Q: A lone tryptophan sits among the helices of this site on a phage portal protein from Bacillota. How should I read changes to an antibody Fv modelled against it?

The target is: MSEILSIEQLREMANPIIKVPNFDNTGYINIRVQRPKLLKMAAEGKIPNHLMNIAATIINGRPLSKQKELTPEEYIKEINGAMELYCRACMVEPTYEEMKEILTDDQKATIFNWGIGEVQVLDSFRTNEGNGSSNNNGKALQEKTK

The starting Fv is: VH: QVQLQESGPGLVKPSETLSLTCTVSGFDLGSSRLHWVRQAPGKGLEWLGVIINPRNTYYNTPFTSRLTISVDTSKNQFSLKLSSVTAADTAVYYCARDQVFAFDHWGQGTLVTVSS VL: EIVLTQSPDFQSVTPKEKVTITCRASQSIYAGLHWYQQKPDQSPKLLIKHAIVLQSGIPSRFSGSGSGTDFTLTINSLEAEDAATYYCQQNNLYSSTFGQGTKLEIK

Computed backbone of the complex, before any changes:
Amino acid sequence: MSEILSIEQLREMANPIIKVPNFDNTGYINIRVQRPKLLKMAAEGKIPNHLMNIAATIINGRPLSKQKELTPEEYIKEINGAMELYCRACMVEPTYEEMKEILTDDQKATIFNWGIGEVQVLDSFRTNEGNGSSNNNGKALQEKTK
Amino acid sequence: QVQLQESGPGLVKPSETLSLTCTVSGFDLGSSRLHWVRQAPGKGLEWLGVIINPRNTYYNTPFTSRLTISVDTSKNQFSLKLSSVTAADTAVYYCARDQVFAFDHWGQGTLVTVSS
Amino acid sequence: EIVLTQSPDFQSVTPKEKVTITCRASQSIYAGLHWYQQKPDQSPKLLIKHAIVLQSGIPSRFSGSGSGTDFTLTINSLEAEDAATYYCQQNNLYSSTFGQGTKLEIK
């Protein structure tokens, strides 16, 4: 059962606080984040050119693991690009632009892990992997595709 | 500083439910992907399933009817329940953290024996 | 399901030798392969992530290579403490599989 919330309460729920590792990994700092709004960012011209291919893949609902055959170096570049994209999309306070020169790899990875957990992936585009099914909070089904 | 610790009963009777808890520290549970893996004595590693924040779960196909993975962020715990166990479920059970697709931290493991 | 097949299953080795372990995926996994070491009665430990990236704290004698379907873990100068079982792993957003393992013993 829920009550009608004020607009301020709704804003706080839409922009939650998460903990990321401190710069020396001795504790945490709090940052404010939001669901990654990649389609809105694309429409507003806020996706840098070097990230457009990765963003298009995600916006079209394809998992990152179904990328074209890549060299190991290209694959690592794609992973780093995906982490940057999610930091840009998810960070509200501070913004990615405010922190980009000082973000650690552990901080980027934490934000990435949070952000991919908040993005619904369309099951109809998945290859046949023979894995299990989702449950619990809603249906997420694995489906064979070729 | 990142730590994961499995806990639960070491002995479970056949047909009952195996229930394990992984307690985590040094990282935020709500922003992590967390897995259960098991290893039968003398055998290899077998992936059981994953929970993706906030509560999406995916299970290895043989376990979809028996396995439940859940999380309690207020207690820094995530849990495994495996119903209708048999001797084939005797194994060391591990919890592991997924950081950008690699399991960078593992719990110490807990042996669960299924025996009458 | 993506199947990972390791070779060899078992290898008896002499210290200081170069050791090569292979992992073959049943379909392309790009560079999404990870290597773990498991010593007797211990948890697995991450050695190499994303086929080629050495995990922090792992000795430089370990290295990884390959992409697509064929991957290799190399120990360039084996030490006695490297006696262990080695596993390759693929992991995507929804599932993961491990190879069957390669056991290294010291002669």

A: Structures and binding effects alike are computed estimates that only experiments could confirm. HC and LC mark the antibody's heavy and light chains, and residues without either label belong to the target. Numbering runs sequentially along each chain.

Q: What happens with HC S31T and LC A31L?

A: Computed binding goes down, so the start remains the running best. There, HC Ser31 rests against that tryptophan, Trp114, and LC Ala31 against Pro72 and Tyr75. Larger side chains may crowd these spots, but the variant cannot be placed reliably, and neither change can be singled out.

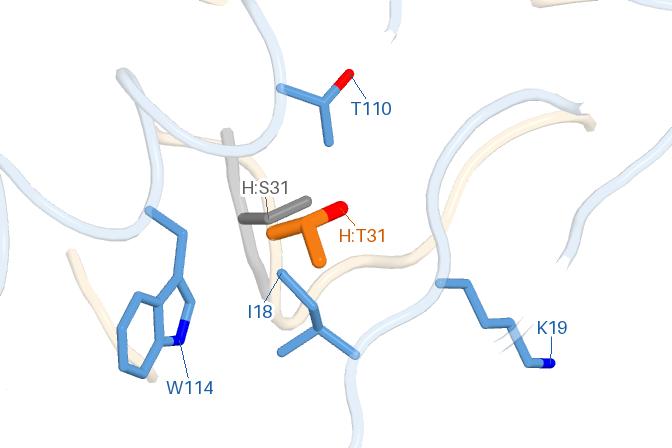
HC S31T is shown near target Ile18, Lys19 and Trp114, with the old side chain gray, the new one orange and target residues blue. In every panel, a dashed line is a polar contact in that particular model; the discussion ignores those that don't recur across predictions.

Q: How about HC Y59F with LC I52W?

A: Predicted affinity decreases sharply, and both are dropped. In the start, HC Tyr59 touches Asn135, while LC Ile52 fits against Pro72 and Ile76. Tryptophan may be too bulky for that helix surface, though there is no dependable structure to check and HC 59 also loses its hydroxyl.

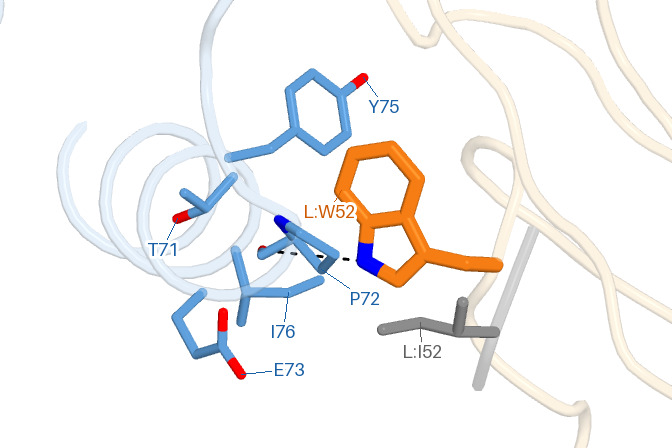
LC I52W is shown with target Pro72, Glu73 and Ile76.

Q: And HC Y59S with HC D98E?

A: The pair is computed to be favorable and becomes the running best. HC Ser59 gives up the Asn135 contact, while HC Glu98 makes a backbone hydrogen bond to Asn113, which aspartate only grazed. As the Fv shifts, the HC Val100 backbone also bonds to Asn113 and HC Ile52 meets Gly117, though LC Ser28 loses its bond to Glu69. The gains plausibly outweigh the losses.

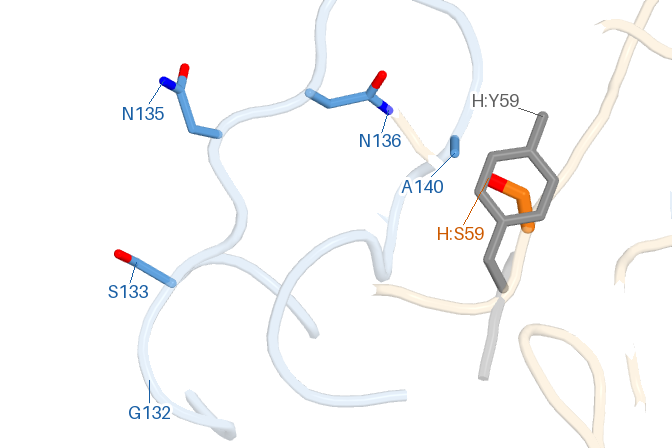
HC Y59S is shown with target Ser133, Asn135 and Asn136.

Q: What do LC I52S and LC Y94V do?

A: The modelled interface deteriorates greatly, so neither is kept. In the running best, LC Ile52 covers Pro72 and Ile76, and LC Tyr94 skims Asp123, Arg126 and Gln142. Small, polar serine could leave that nonpolar helix patch uncovered, but the variant's placement is too uncertain to tell.

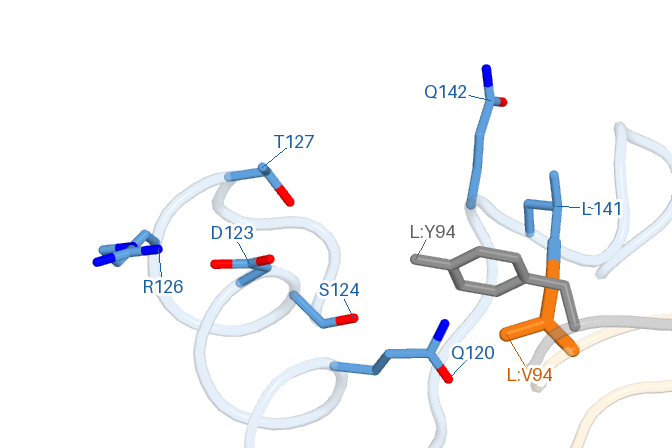
LC Y94V is shown with target Asp123, Arg126 and Gln142.

Q: What about HC L34A with HC S59Y, restoring the tyrosine?

A: Computed binding goes up, making this the running best. Neither residue at HC 34 steadily touches the target, and HC Tyr59 only brushes Gln142 where serine had no lasting partner. The Fv moves, letting LC Tyr30 hydrogen-bond to the Lys66 and Gln67 backbones, while the recently gained Asn113 bonds and Gly117 contact disappear. This trade does not clearly explain the gain.

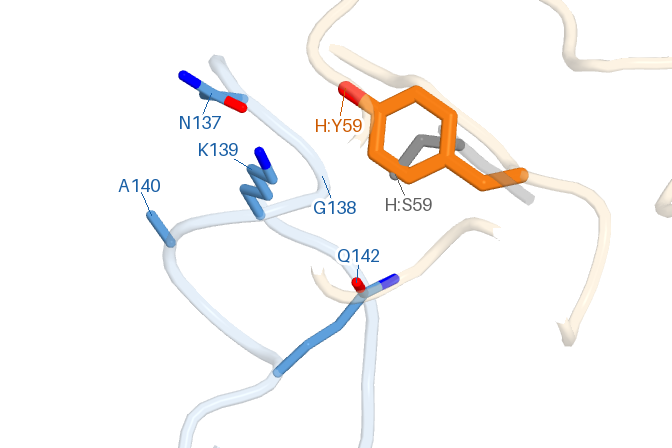
HC S59Y is shown with target Lys139, Ala140 and Gln142.

Q: How do HC N56Q and LC A31I fare?

A: They are computed to be strongly unfavorable and are set aside. Beforehand, HC Asn56 lightly touches Gly117, Val121, Ser134 and Asn135, and LC Ala31 nestles against Pro72 and Tyr75. No trustworthy arrangement emerges afterward. Both variants that enlarge LC Ala31 suffer, suggesting limited room, although each carries another change.

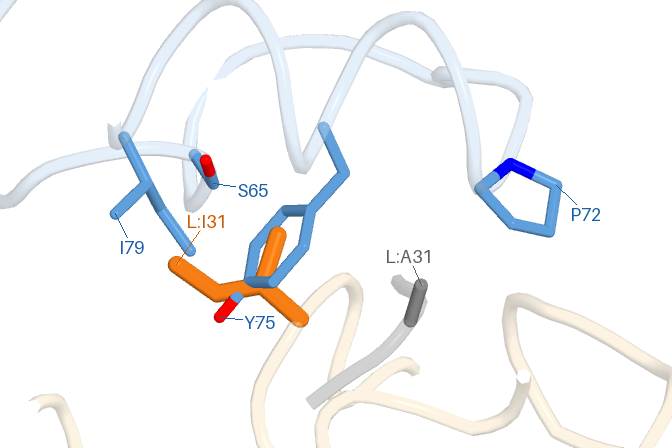
LC A31I, overlaid on the earlier design's pose, is shown with target Pro72, Tyr75 and Ile79.

Q: What does LC G32K do alone?

A: Predicted affinity decreases, so glycine stays. Lysine lies against Tyr75 and Lys146, whereas glycine hardly reaches Tyr75. The Fv repositions, with HC Asn53 engaging Trp114 and HC Arg55 forming a salt bridge to Glu118, but LC Tyr30 loses contacts along Ser65 to Gln67. Accommodating lysine may cost more than its contacts return.

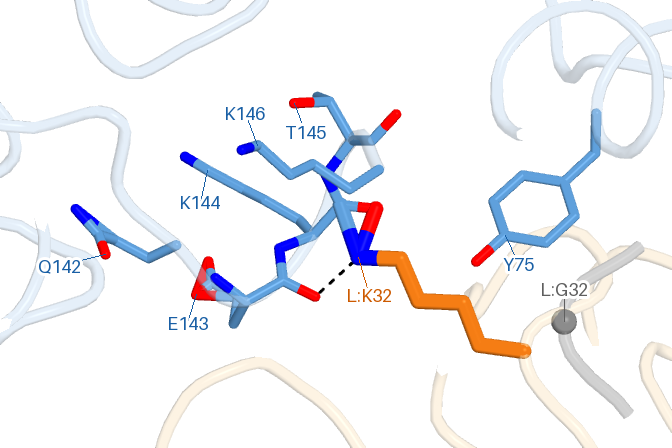
LC G32K is shown with target Tyr75 and Lys146.

Q: And HC F27Y?

A: Computed binding goes down, and phenylalanine is retained. The backbone of HC Phe27 hydrogen-bonds to Tyr28, which the replacement only grazes. The added hydroxyl may unsettle that pairing, a loss apparently not repaid when the shifted Fv brings HC Ile52 to Gly117 and the HC Val100 backbone to Asn113.

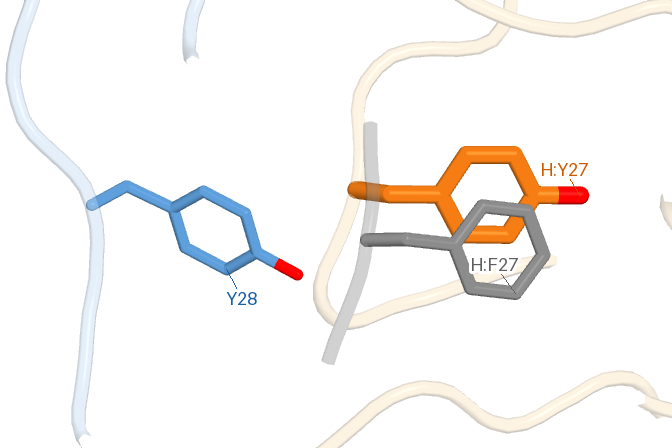
HC F27Y is shown with target Tyr28.

Q: What comes of HC N56K with LC Y30G?

A: The modelled interface deteriorates, leaving the running best unchanged. HC Lys56 swaps faint contacts for packing against Gln120, and HC Asn53 gains a bond to Glu118. However, LC Tyr30 lies against Ser65, Lys66 and Tyr75 and bonds to the loop backbone, while glycine merely brushes Gln67. Losing the ring is a plausible cause, though it is not isolated.

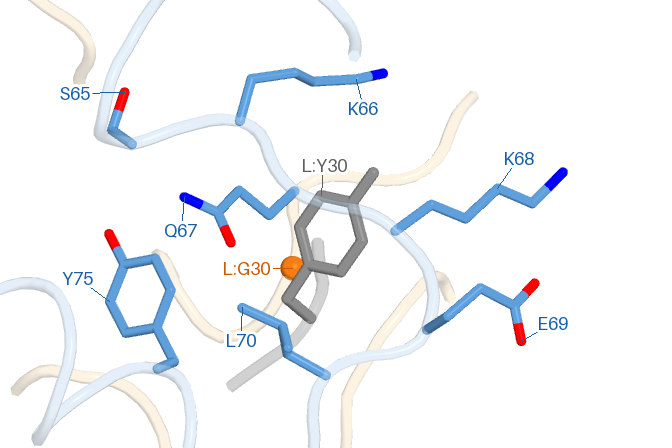
LC Y30G is shown with target Ser65, Lys66, Gln67 and Tyr75.

Q: How does HC S31Q compare?

A: It is computed to be unfavorable, so serine stays. Glutamine keeps the Trp114 contact and the bond to the Lys19 backbone, and adds Ile18. Elsewhere, contacts form with Glu118, Asn113 and Leu70, but HC Asp28 leaves Lys19 and LC Tyr30 loses its Gln67 bond. The contacts alone do not account for the decline.

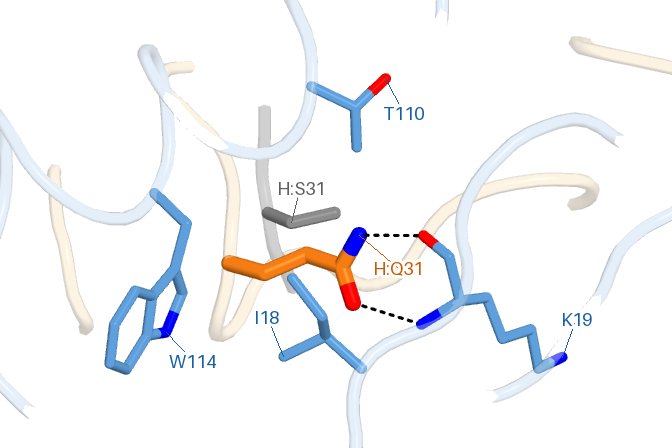
HC S31Q is shown with target Ile18, Lys19 and Trp114.

Q: What about HC G26M?

A: Predicted affinity increases, and methionine joins the running best. Glycine scarcely touches Tyr28, whereas the flexible, nonpolar methionine settles against Thr26. With the Fv shifted, HC Asn53 meets Trp114 and hydrogen-bonds to its backbone and to Glu118, while LC Tyr30 loses contacts with Lys66 and Gln67. The benefit may come from both the new packing and the repositioning.

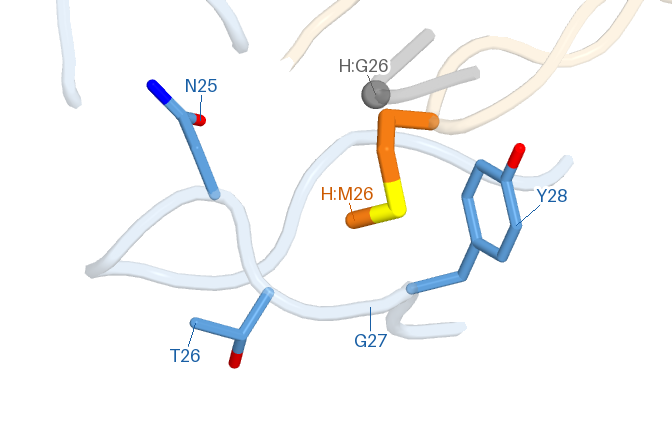
HC G26M is shown with target Asn25, Thr26, Gly27 and Tyr28.

Q: And HC I52L together with LC N92F?

A: Computed binding goes down, and neither carries forward. HC Ile52 sits against Gly117, but leucine only skims Gln120. LC 92 has no stable target contact either way. HC Asn53 also loses its Trp114 packing and Glu118 bond, so isoleucine's shape may help seat this loop, though an indirect effect of LC Phe92 remains possible.

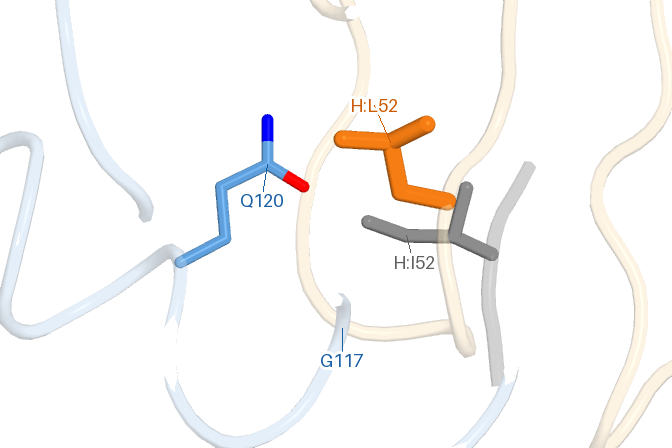
HC I52L is shown with target Gly117 and Gln120.

Q: What is the effect of HC F101L?

A: The modelled interface deteriorates, so phenylalanine remains. Its ring rests against Phe112, whereas leucine makes only a glancing contact with Tyr75. The accompanying shift eases a like-charge approach between HC Arg55 and Arg35, but breaks the bond from HC Arg33 to Gln120. Aromatic reach seems to matter here.

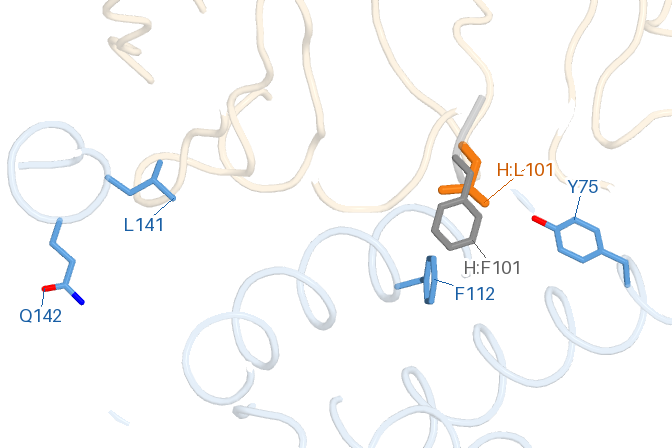
HC F101L is shown with target Tyr75 and Phe112.

Q: How about HC I52N with HC Y59S?

A: Predicted affinity decreases, and the running best stands. HC Asn52 only brushes Gly117 and Gln120 instead of packing, and HC Ser59 loses tyrosine's faint touch on Ser133. Hydrogen bonds to Gln120 from HC Arg33 and the LC Leu93 backbone also vanish. This again suggests that isoleucine suits HC 52, without separating the changes.

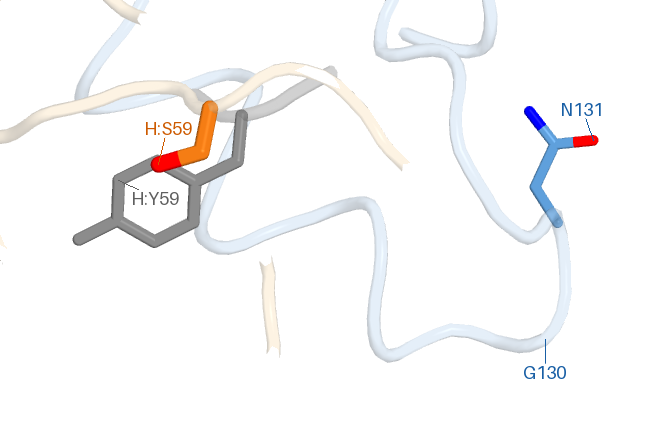
HC Y59S is shown with target Gly130 and Asn131.

Q: Which design comes out best overall?

A: The one carrying HC G26M, L34A and D98E, with HC Tyr59 restored. Its computed binding is far better than the start's, and its interface is predicted with moderate confidence.

Its sequence is: VH: QVQLQESGPGLVKPSETLSLTCTVSMFDLGSSRAHWVRQAPGKGLEWLGVIINPRNTYYNTPFTSRLTISVDTSKNQFSLKLSSVTAADTAVYYCAREQVFAFDHWGQGTLVTVSS VL: EIVLTQSPDFQSVTPKEKVTITCRASQSIYAGLHWYQQKPDQSPKLLIKHAIVLQSGIPSRFSGSGSGTDFTLTINSLEAEDAATYYCQQNNLYSSTFGQGTKLEIK

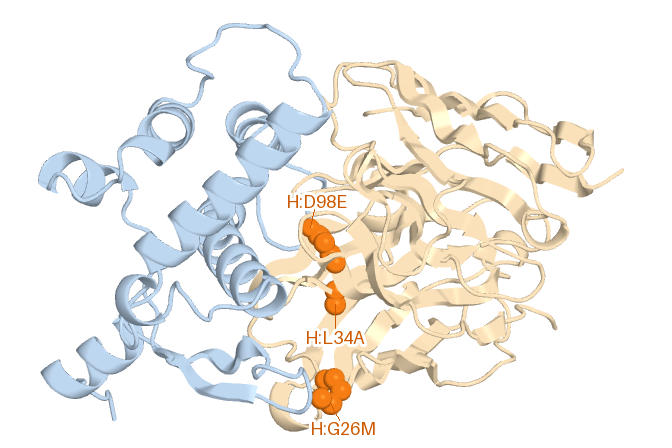
The final complex is shown with the target pale blue, the binder pale orange and side chains that differ from the start as orange spheres.

Q: So what does this target want from a binder?

A: The predictions favor closely fitted nonpolar side chains on its helices. LC Ala31, Ile52 and Val53 cover the patch formed by target Pro72, Tyr75 and Ile76. HC Val100 meets Met83 and Ala109, aromatic HC Phe101 meets Phe112, and branched HC Ile52 lies against Gly117.

Polar partners surround these: small HC Ser31 beside Trp114, HC Gln99 bonding to Asn113, HC Asn53 and HC Arg55 to Glu118, and HC Arg33 to Gln120. At the edge, the models favor HC Met26 against Thr26 and HC Phe27 with its backbone bonded to Tyr28. HC Ala34 and HC Glu98 each arrive in a favorable pair, so their individual worth is uncertain.

The predictions argue against lysine at LC 32, tyrosine at HC 27, glutamine at HC 31 and leucine at HC 101. With less certainty, since the changes are paired, they also discourage enlarging LC Ala31, stripping the ring from LC Tyr30, or replacing Ile52 in either antibody chain.